# Nanobody variants against a Streptomyces carrier domain-containing protein

The target is a carrier domain-containing protein from Streptomyces.

Target sequence, possibly one domain of the protein: MTAHSHTVSEIVVRHWLAERIGILLDRAGHEIQPDVLMAEYGLDSLQAVALAGEAEDRWGLPVDPDVAWQYPTVALLAAHLAARIADGD

Starting nanobody, numbered sequentially along the chain: QVQLVESGGGVVQPGRSLRLSCAASGFTSSIINIGWYRQAPGKQRELVASIISRDGIAGYADSVKGRFTISRDNSKNTMYLQMNSLKPEDTAVYYCATIERPRGTFPGYIHWGQGTQVTVSS

Computed backbone of the complex, before any changes:
């Protein structure tokens, strides 16, 4: 059983994001480093919007379609999403 | 057009501190992210710390949490990175950067400074 910040850990969200980005780019998720800009791997604007929608579907909360612009690394985006999930937004 | 000039780099012993500065001009209202990045030889450039324009919240790489602090002085259009408890692993060229979001592009336009070398060695 996970504790507090642990209802969904930031690490779980990081791994999920890396795997989804890998699928979008036909690459293994482990190639996606958490502190490297997602655009450096070739993610484009349609894929960035798609990623936001997938996050909304996965976690059942509203996700701004431009979230990847605001949080442009996996680590930044995961921290944002994990905080949102913990608040129950 | 955004112009970014870093300063404050140098050679220091492990455990010491440095403060990097980034003087900026030409900012537009479309700037959505400002921050510090670093690149060590043979590695990809990685985020160190950033401030998200929407929330004003600072984010940090795990490797620097608790040791580095990003801050901004809007009256001087200057961003800072206070680097405490420096380790040899922090050796890199440090860049300040801004991300500007014009419509329809990802990640938008990234404006990089020229970089300042930080070397941590005994």
């Amino acid at each position: 059983m996970t504790a507090h910040s642990h209802t969904v850990s930031e690490i779980v969200v990081r791994h999920w994001l890396a795997e989804r980005i890998g699928i979008l780019l036909d690459r293994a998720g482990h190639e996606i480093q958490p502190d490297v800009l997602m655009a450096e791997y070739g993610l484009d604007s349609l894929q960035a919007v798609a990623l936001a929608g997938e996050a909304e579907d996965r976690w059942g909360l509203p996700v701004d379609p431009d979230v990847a612009w605001q949080y442009p690394t996996v680590a930044l985006l995961a921290a944002h999403l994990a905080a949102r999930i913990a608040d129950g937004d | 057009q955004v112009q970014l000039v870093e300063s404050g780099g140098g050679v220091v012993q492990p455990g010491r501190s440095l403060r990097l500065s980034c003087a900026a001009s030409g900012f537009t209202s479309s700037i959505i992210n400002i921050g510090w990045y670093r690149q060590a030889p043979g590695k990809q450039r990685e985020l160190v710390a950033s401030i998200i324009s929407r929330d004003g919240i600072a984010g940090y790489a795990d490797s620097v949490k608790g040791r580095f602090t990003i801050s901004r002085d809007n009256s001087k259009n200057t961003m800072y990175l206070q680097m405490n408890s420096l380790k040899p692993e922090d050796t890199a060229v440090y860049y300040c950067a801004t991300i500007e979001r014009p419509r329809g592009t990802f990640p938008g336009y990234i404006h990089w400074g020229q970089g300042t070398q930080v070397t941590v060695s005994s």

All structures and outcomes described here are computed predictions, plausible but not confirmed by measurement.

1. What does I52Y, a larger, aromatic side chain in the binder's CDR2, do to the starting design? Predicted binding is weaker. Ile52 rests against the target's Gln70 and Tyr71, whereas tyrosine keeps only Gln70. Nearby, binder Arg54 loses its salt bridge to target Asp64, and binder Asp55 its hydrogen bond to target Tyr71. The ring is probably too bulky to let the loop sit as before, and Ile52 stays.

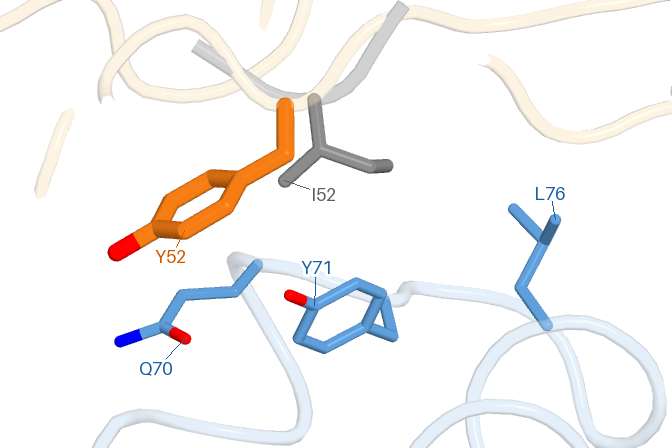
The I52Y edit beside target Gln70, Tyr71 and Leu76, with the old side chain in gray, the new one in orange and target residues in blue. In every panel, a dashed line is a polar contact in that particular model; the text counts only contacts that most of the models share.

2. How does the binder fare with I32W in CDR1? It is predicted to bind far more weakly. Ile32 lies against the target's Trp69, a natural pairing of a hydrocarbon side chain with a broad ring. With tryptophan, the binder cannot be placed reliably on the target, so there are no new contacts to interpret. Crowding is a possible cause, and the edit is dropped.

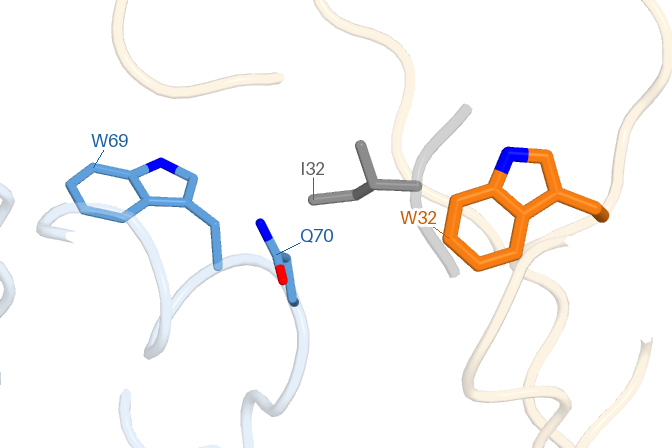
The I32W variant laid onto the earlier design's pose, near target Trp69 and Gln70.

3. What happens when R103P replaces a flexible, charged CDR3 residue with a rigid one? Predicted binding is about the same. Neither residue makes a lasting contact with the target. Hydrogen bonds from binder Asp55 to target Tyr71 and from the binder's Thr105 backbone to target Trp69 disappear, which suggests that neither contributes much. The starting design remains the best so far.

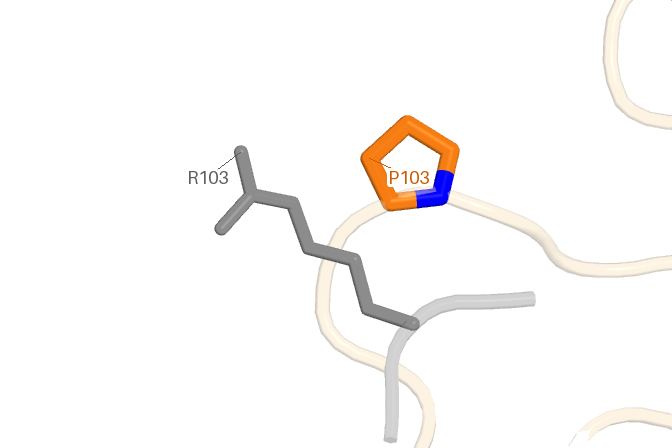
The R103P edit, with no target residue near enough to be drawn.

4. And what of proline in CDR1, through I32P? This variant is expected to be a much weaker binder. Where isoleucine meets the target's Trp69, the proline variant has no dependable bound arrangement. Proline has a shorter reach and restricts the backbone, so it may both shrink that contact and distort the loop. Ile32 is retained.

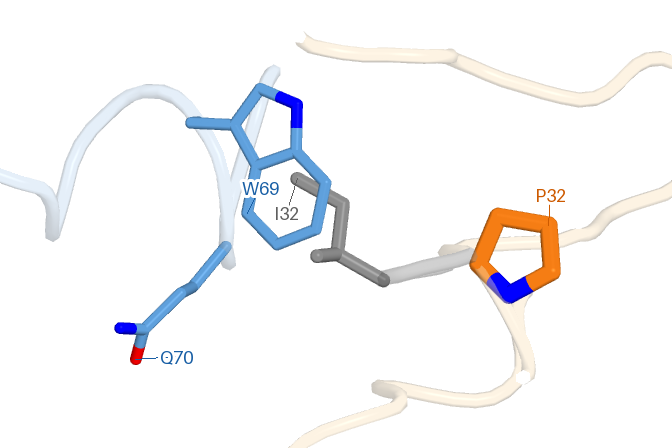
The I32P edit with target Trp69 and Gln70.

5. What follows from P107Y, which exchanges a CDR3 proline for tyrosine? The variant is predicted to bind more tightly. Pro107 sits against the target's Ala39, while Tyr107 only grazes target Ser45, too little to explain the gain. Elsewhere, binder Asn33 picks up target Pro72 and binder Ile99 picks up target Trp69, although the binder's Thr105 and Phe106 give up some contacts. Removing proline may let CDR3 settle differently against the target. P107Y is carried forward in the best design so far.

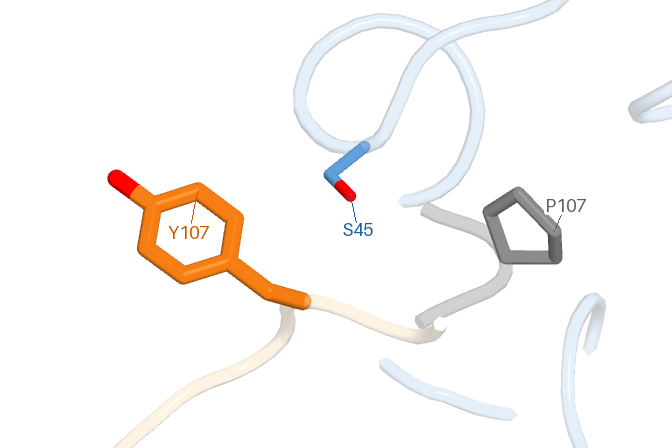
The P107Y edit near target Ser45, with the old binder laid onto the new pose.

6. How does N33Y, a ring in place of a small CDR1 amide, affect this design? Predicted binding is far weaker. Asn33 hydrogen-bonds to the backbone of the target's Gln70 and touches its Pro72. Tyrosine keeps Pro72 and reaches target Leu37, but forfeits the hydrogen bond. The framework is affected too: binder Leu47 loses its backbone hydrogen bond with target Asp35, and binder Gln44 leaves target Val36. The large ring seems to shift the whole binder, at a cost that new packing elsewhere does not repay. Asn33 stays.

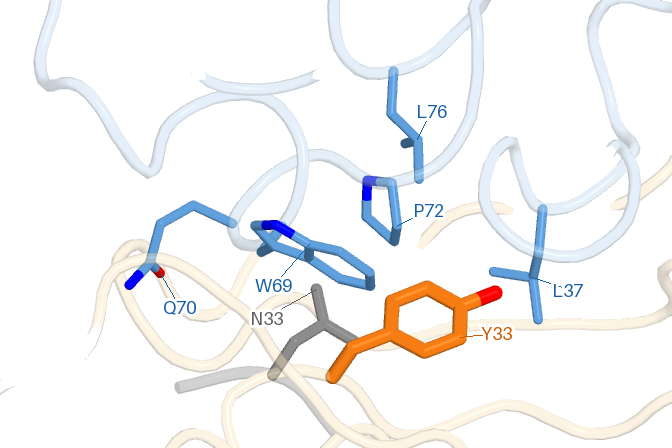
The N33Y edit among target Leu37, Trp69, Gln70, Pro72 and Leu76.

7. What is the effect of I52V, which shortens the CDR2 side chain by one carbon? The result is expected to be a stronger binder. Isoleucine touches the target's Gln70 and Tyr71, and valine holds on to Tyr71, while binder Ile110 gains a contact with target Trp69. A compact side chain may help the binder seat itself in this version of the design, though such small contact changes leave the reason uncertain. I52V joins P107Y in the best design so far.

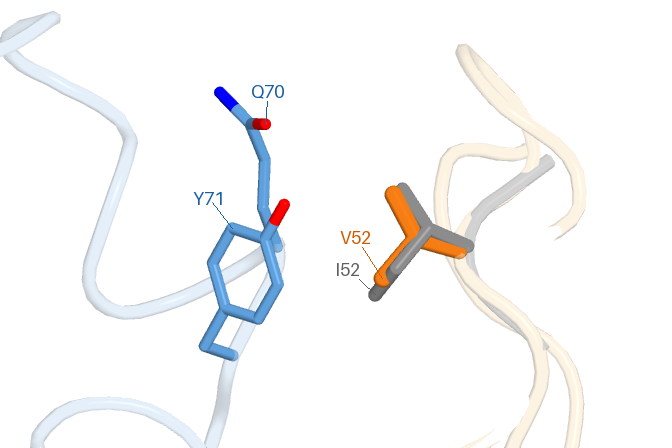
The I52V edit beside target Gln70 and Tyr71.

8. What comes of F106M, which trades a CDR3 ring for a flexible nonpolar chain? Predicted binding hardly changes. Phe106 lies against the target's Val49 and Pro65, and its backbone hydrogen-bonds to target Trp69. Methionine meets target Leu46 instead, and the backbone of binder Gly108 gains a hydrogen bond to target Ser45. The loop appears able to swap one set of contacts for another of similar value. Phe106 is kept.

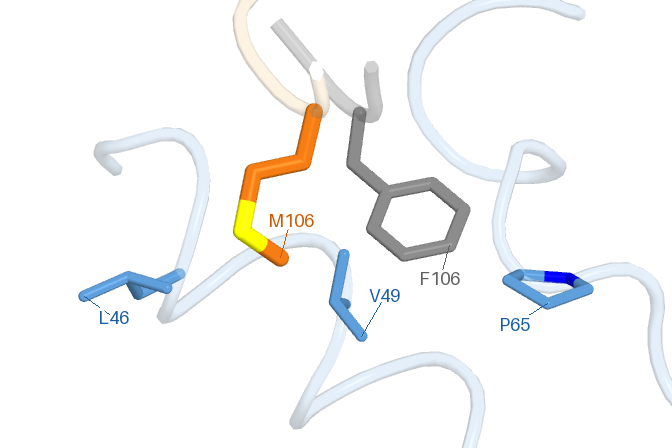
The F106M edit with target Leu46, Val49 and Pro65.

9. How does CDR1 respond to I32N, a polar side chain of roughly similar size? The variant is predicted to bind more weakly. Both residues touch the target's Trp69 and Gln70, but an amide is probably a poorer partner for the tryptophan ring and costs more to remove from water. Binder Phe106 also loses its contacts with target Val49, Pro65 and Trp69, although binder Pro102 now reaches Trp69. The edit is set aside.

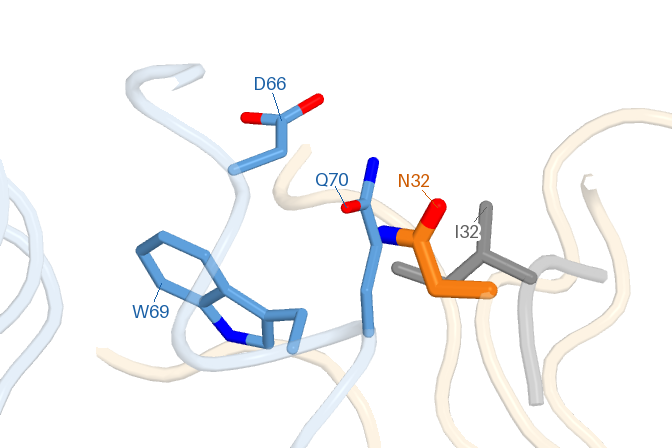
The I32N edit near target Asp66, Trp69 and Gln70.

10. Does moving a side-chain branch with I110L in CDR3 matter? Predicted binding stays about level. Ile110 touches the target's Trp69, whereas leucine touches its Leu37, and the other contacts are undisturbed. One nonpolar contact apparently substitutes for the other. The best design so far keeps Ile110.

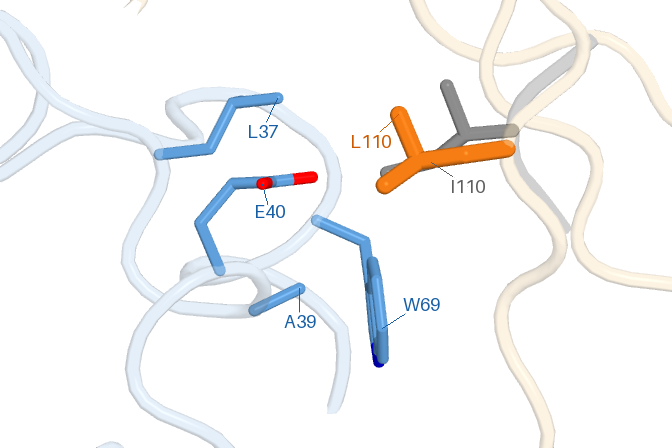
The I110L edit among target Leu37, Ala39, Glu40 and Trp69.

11. What happens when G108V gives a CDR3 glycine a branched side chain? Predicted binding is stronger. Gly108 only brushes the target's Ser45 and Trp69, while valine presses against Trp69 and forms a backbone hydrogen bond to Ser45. Nearby, binder Phe106 leaves target Pro65 and gains target Ser45 and Leu46. Valine plausibly helps by covering more of the tryptophan and restraining a flexible stretch of loop. G108V is carried forward with P107Y and I52V.

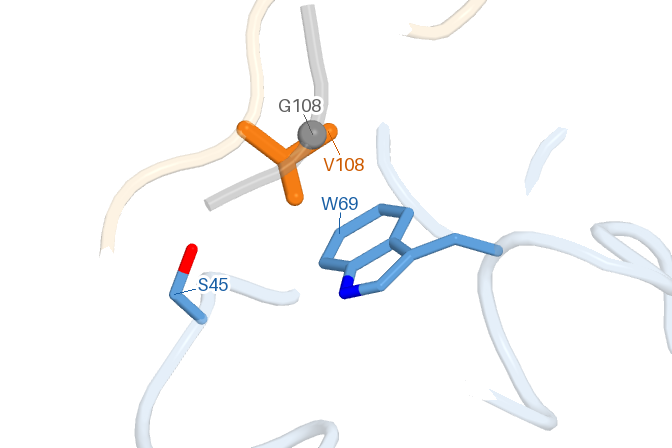
The G108V edit beside target Ser45 and Trp69.

12. What does V52N, which puts an amide into CDR2, change? The variant is expected to bind about as tightly as the best design so far. Valine and asparagine both touch the target's Gln70 and Tyr71 here. Asparagine adds a hydrogen bond to Tyr71, as does binder Asp55. These bonds may do little more than replace the ones the same groups would make with water. Val52 remains.

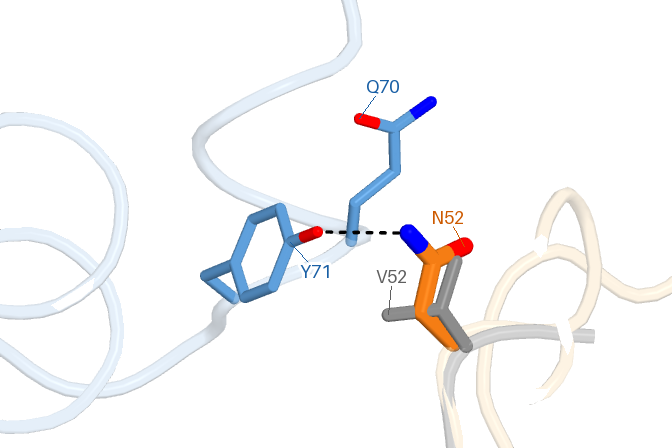
The V52N edit with target Gln70 and Tyr71.

13. How does R101K, one positive CDR3 residue for another, turn out? There is little difference in predicted binding. Lysine preserves the salt bridge that arginine makes with the target's Asp66, and also lies against Asp66 and target Trp69. The backbone hydrogen bond to target Ser45 passes from binder Val108 to binder Phe106. Either positive side chain seems to suit this acidic spot, and Arg101 is retained.

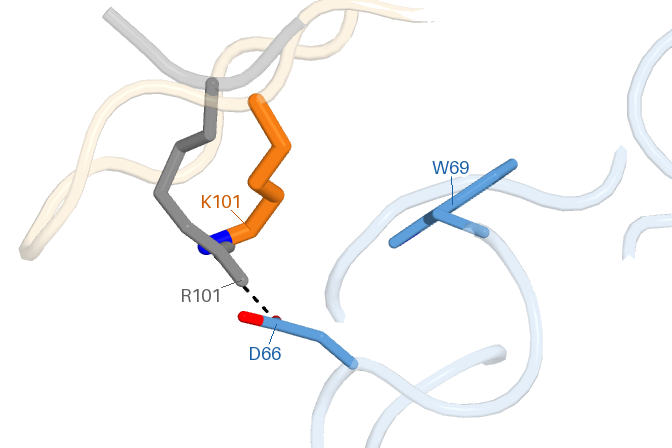
The R101K edit near target Asp66 and Trp69.

14. What if F106S replaces the CDR3 phenyl ring with a small polar group? Predicted binding is essentially unchanged. Phe106 spreads over the target's Ser45, Leu46 and Val49, and serine trades that packing for a backbone hydrogen bond to Ser45. In the framework, binder Asp62 gains a hydrogen bond to target His6. Together with F106M, this suggests that the ring is dispensable despite the surface it touches. The best design so far stays as it is.

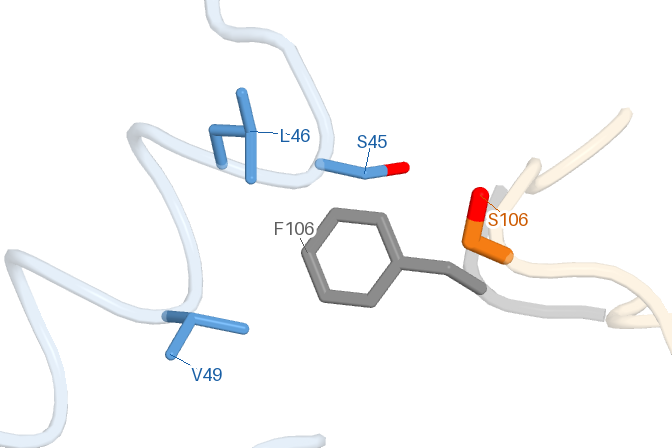
The F106S edit with target Ser45, Leu46 and Val49.

15. How does I32W fare now that CDR2 and CDR3 have changed? It is expected to give a far weaker binder. Isoleucine touches the target's Trp69 and Gln70, whereas tryptophan touches its Asp66 and Trp69. Binder Ile99 loses its own contact with Trp69, and the binder's Phe106 and Val108 lose their respective links to target Val49 and Ser45. A new salt bridge from binder Arg45 to target Glu40 does not make up the difference. The large ring probably disrupts the packing around Trp69, so Ile32 stays.

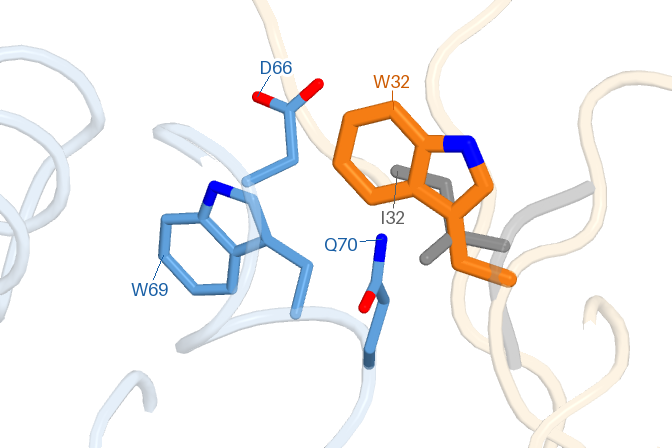
The I32W edit beside target Asp66, Trp69 and Gln70.

16. What results from S50G, which removes a small CDR2 side chain? The variant is predicted to bind more weakly. Ser50 only skims the target's Leu76, and glycine makes no consistent contact. Some CDR1 and CDR3 contacts shift, but the same shifts accompany R101K at no cost, so the contacts do not explain the loss. Serine may help to support the local structure of the binder, and it is kept.

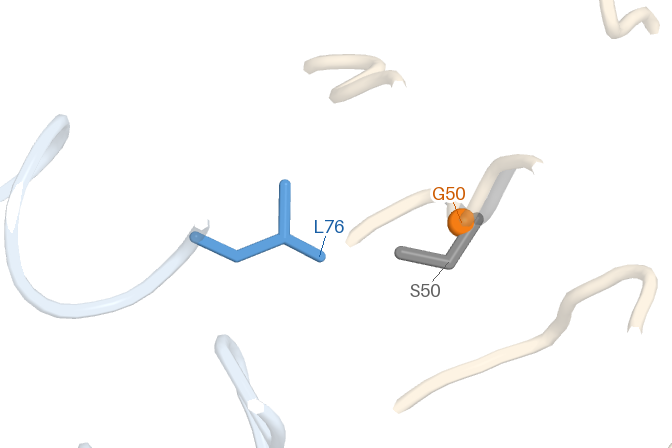
The S50G edit near target Leu76.

17. What does V52I, which returns isoleucine to CDR2, do in this setting? Predicted binding is much the same. Both side chains touch the target's Gln70 and Tyr71. Binder Ile32 gains target Asp66 and binder Ile110 gains target Leu37, while binder Phe106 leaves target Val49 and binder Val108 loses its hydrogen bond to target Ser45. Valine's advantage in trial 7 therefore seems to depend on the rest of the design, which now includes Val108. Val52 stays.

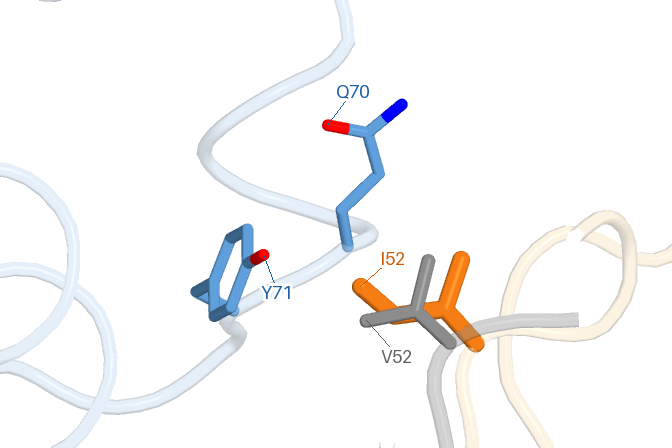
The V52I edit with target Gln70 and Tyr71.

The best design overall is the one from trial 11, which carries I52V, P107Y and G108V. It is predicted to bind far more tightly than the starting nanobody, and its interface is modelled with confidence.

Final sequence: QVQLVESGGGVVQPGRSLRLSCAASGFTSSIINIGWYRQAPGKQRELVASIVSRDGIAGYADSVKGRFTISRDNSKNTMYLQMNSLKPEDTAVYYCATIERPRGTFYVYIHWGQGTQVTVSS

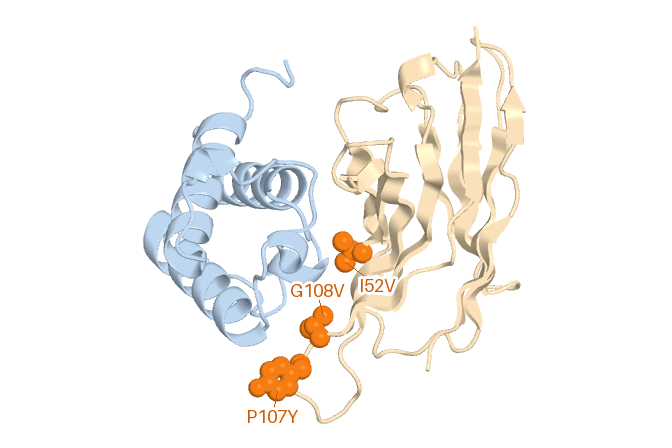
The whole final complex, with the target in pale blue, the binder in pale orange and the side chains changed by I52V, P107Y and G108V as orange spheres.

For this target, the predictions favor moderately sized nonpolar side chains around its Trp69, supplied by the binder's Ile32, Ile99 and Val108. Binder position 32 is especially demanding, with isoleucine preferred to asparagine and strongly preferred to tryptophan or proline. Next to it, the small amide of Asn33 reaches the backbone of target Gln70 and fares far better than tyrosine. In CDR2, the predictions favor serine over glycine at 50 and a compact residue at 52 against target Tyr71, where valine, isoleucine and asparagine are comparable in the final design.

In CDR3, the predictions favor tyrosine over proline at 107 and valine over glycine at 108. Arginine and lysine both serve at 101, opposite target Asp66, and binder positions 103, 106 and 110 tolerate the replacements tried. The modelled interface also draws on the framework, although no trial edits it: binder Tyr37 and Trp112 meet target Leu37, binder Leu47 pairs its backbone with target Asp35, and binder Asp62 forms a salt bridge with target Arg14.

The changes to avoid in the binder, according to these predictions, are large rings at 32, 33 or 52, proline or a polar amide at 32, and glycine at 50.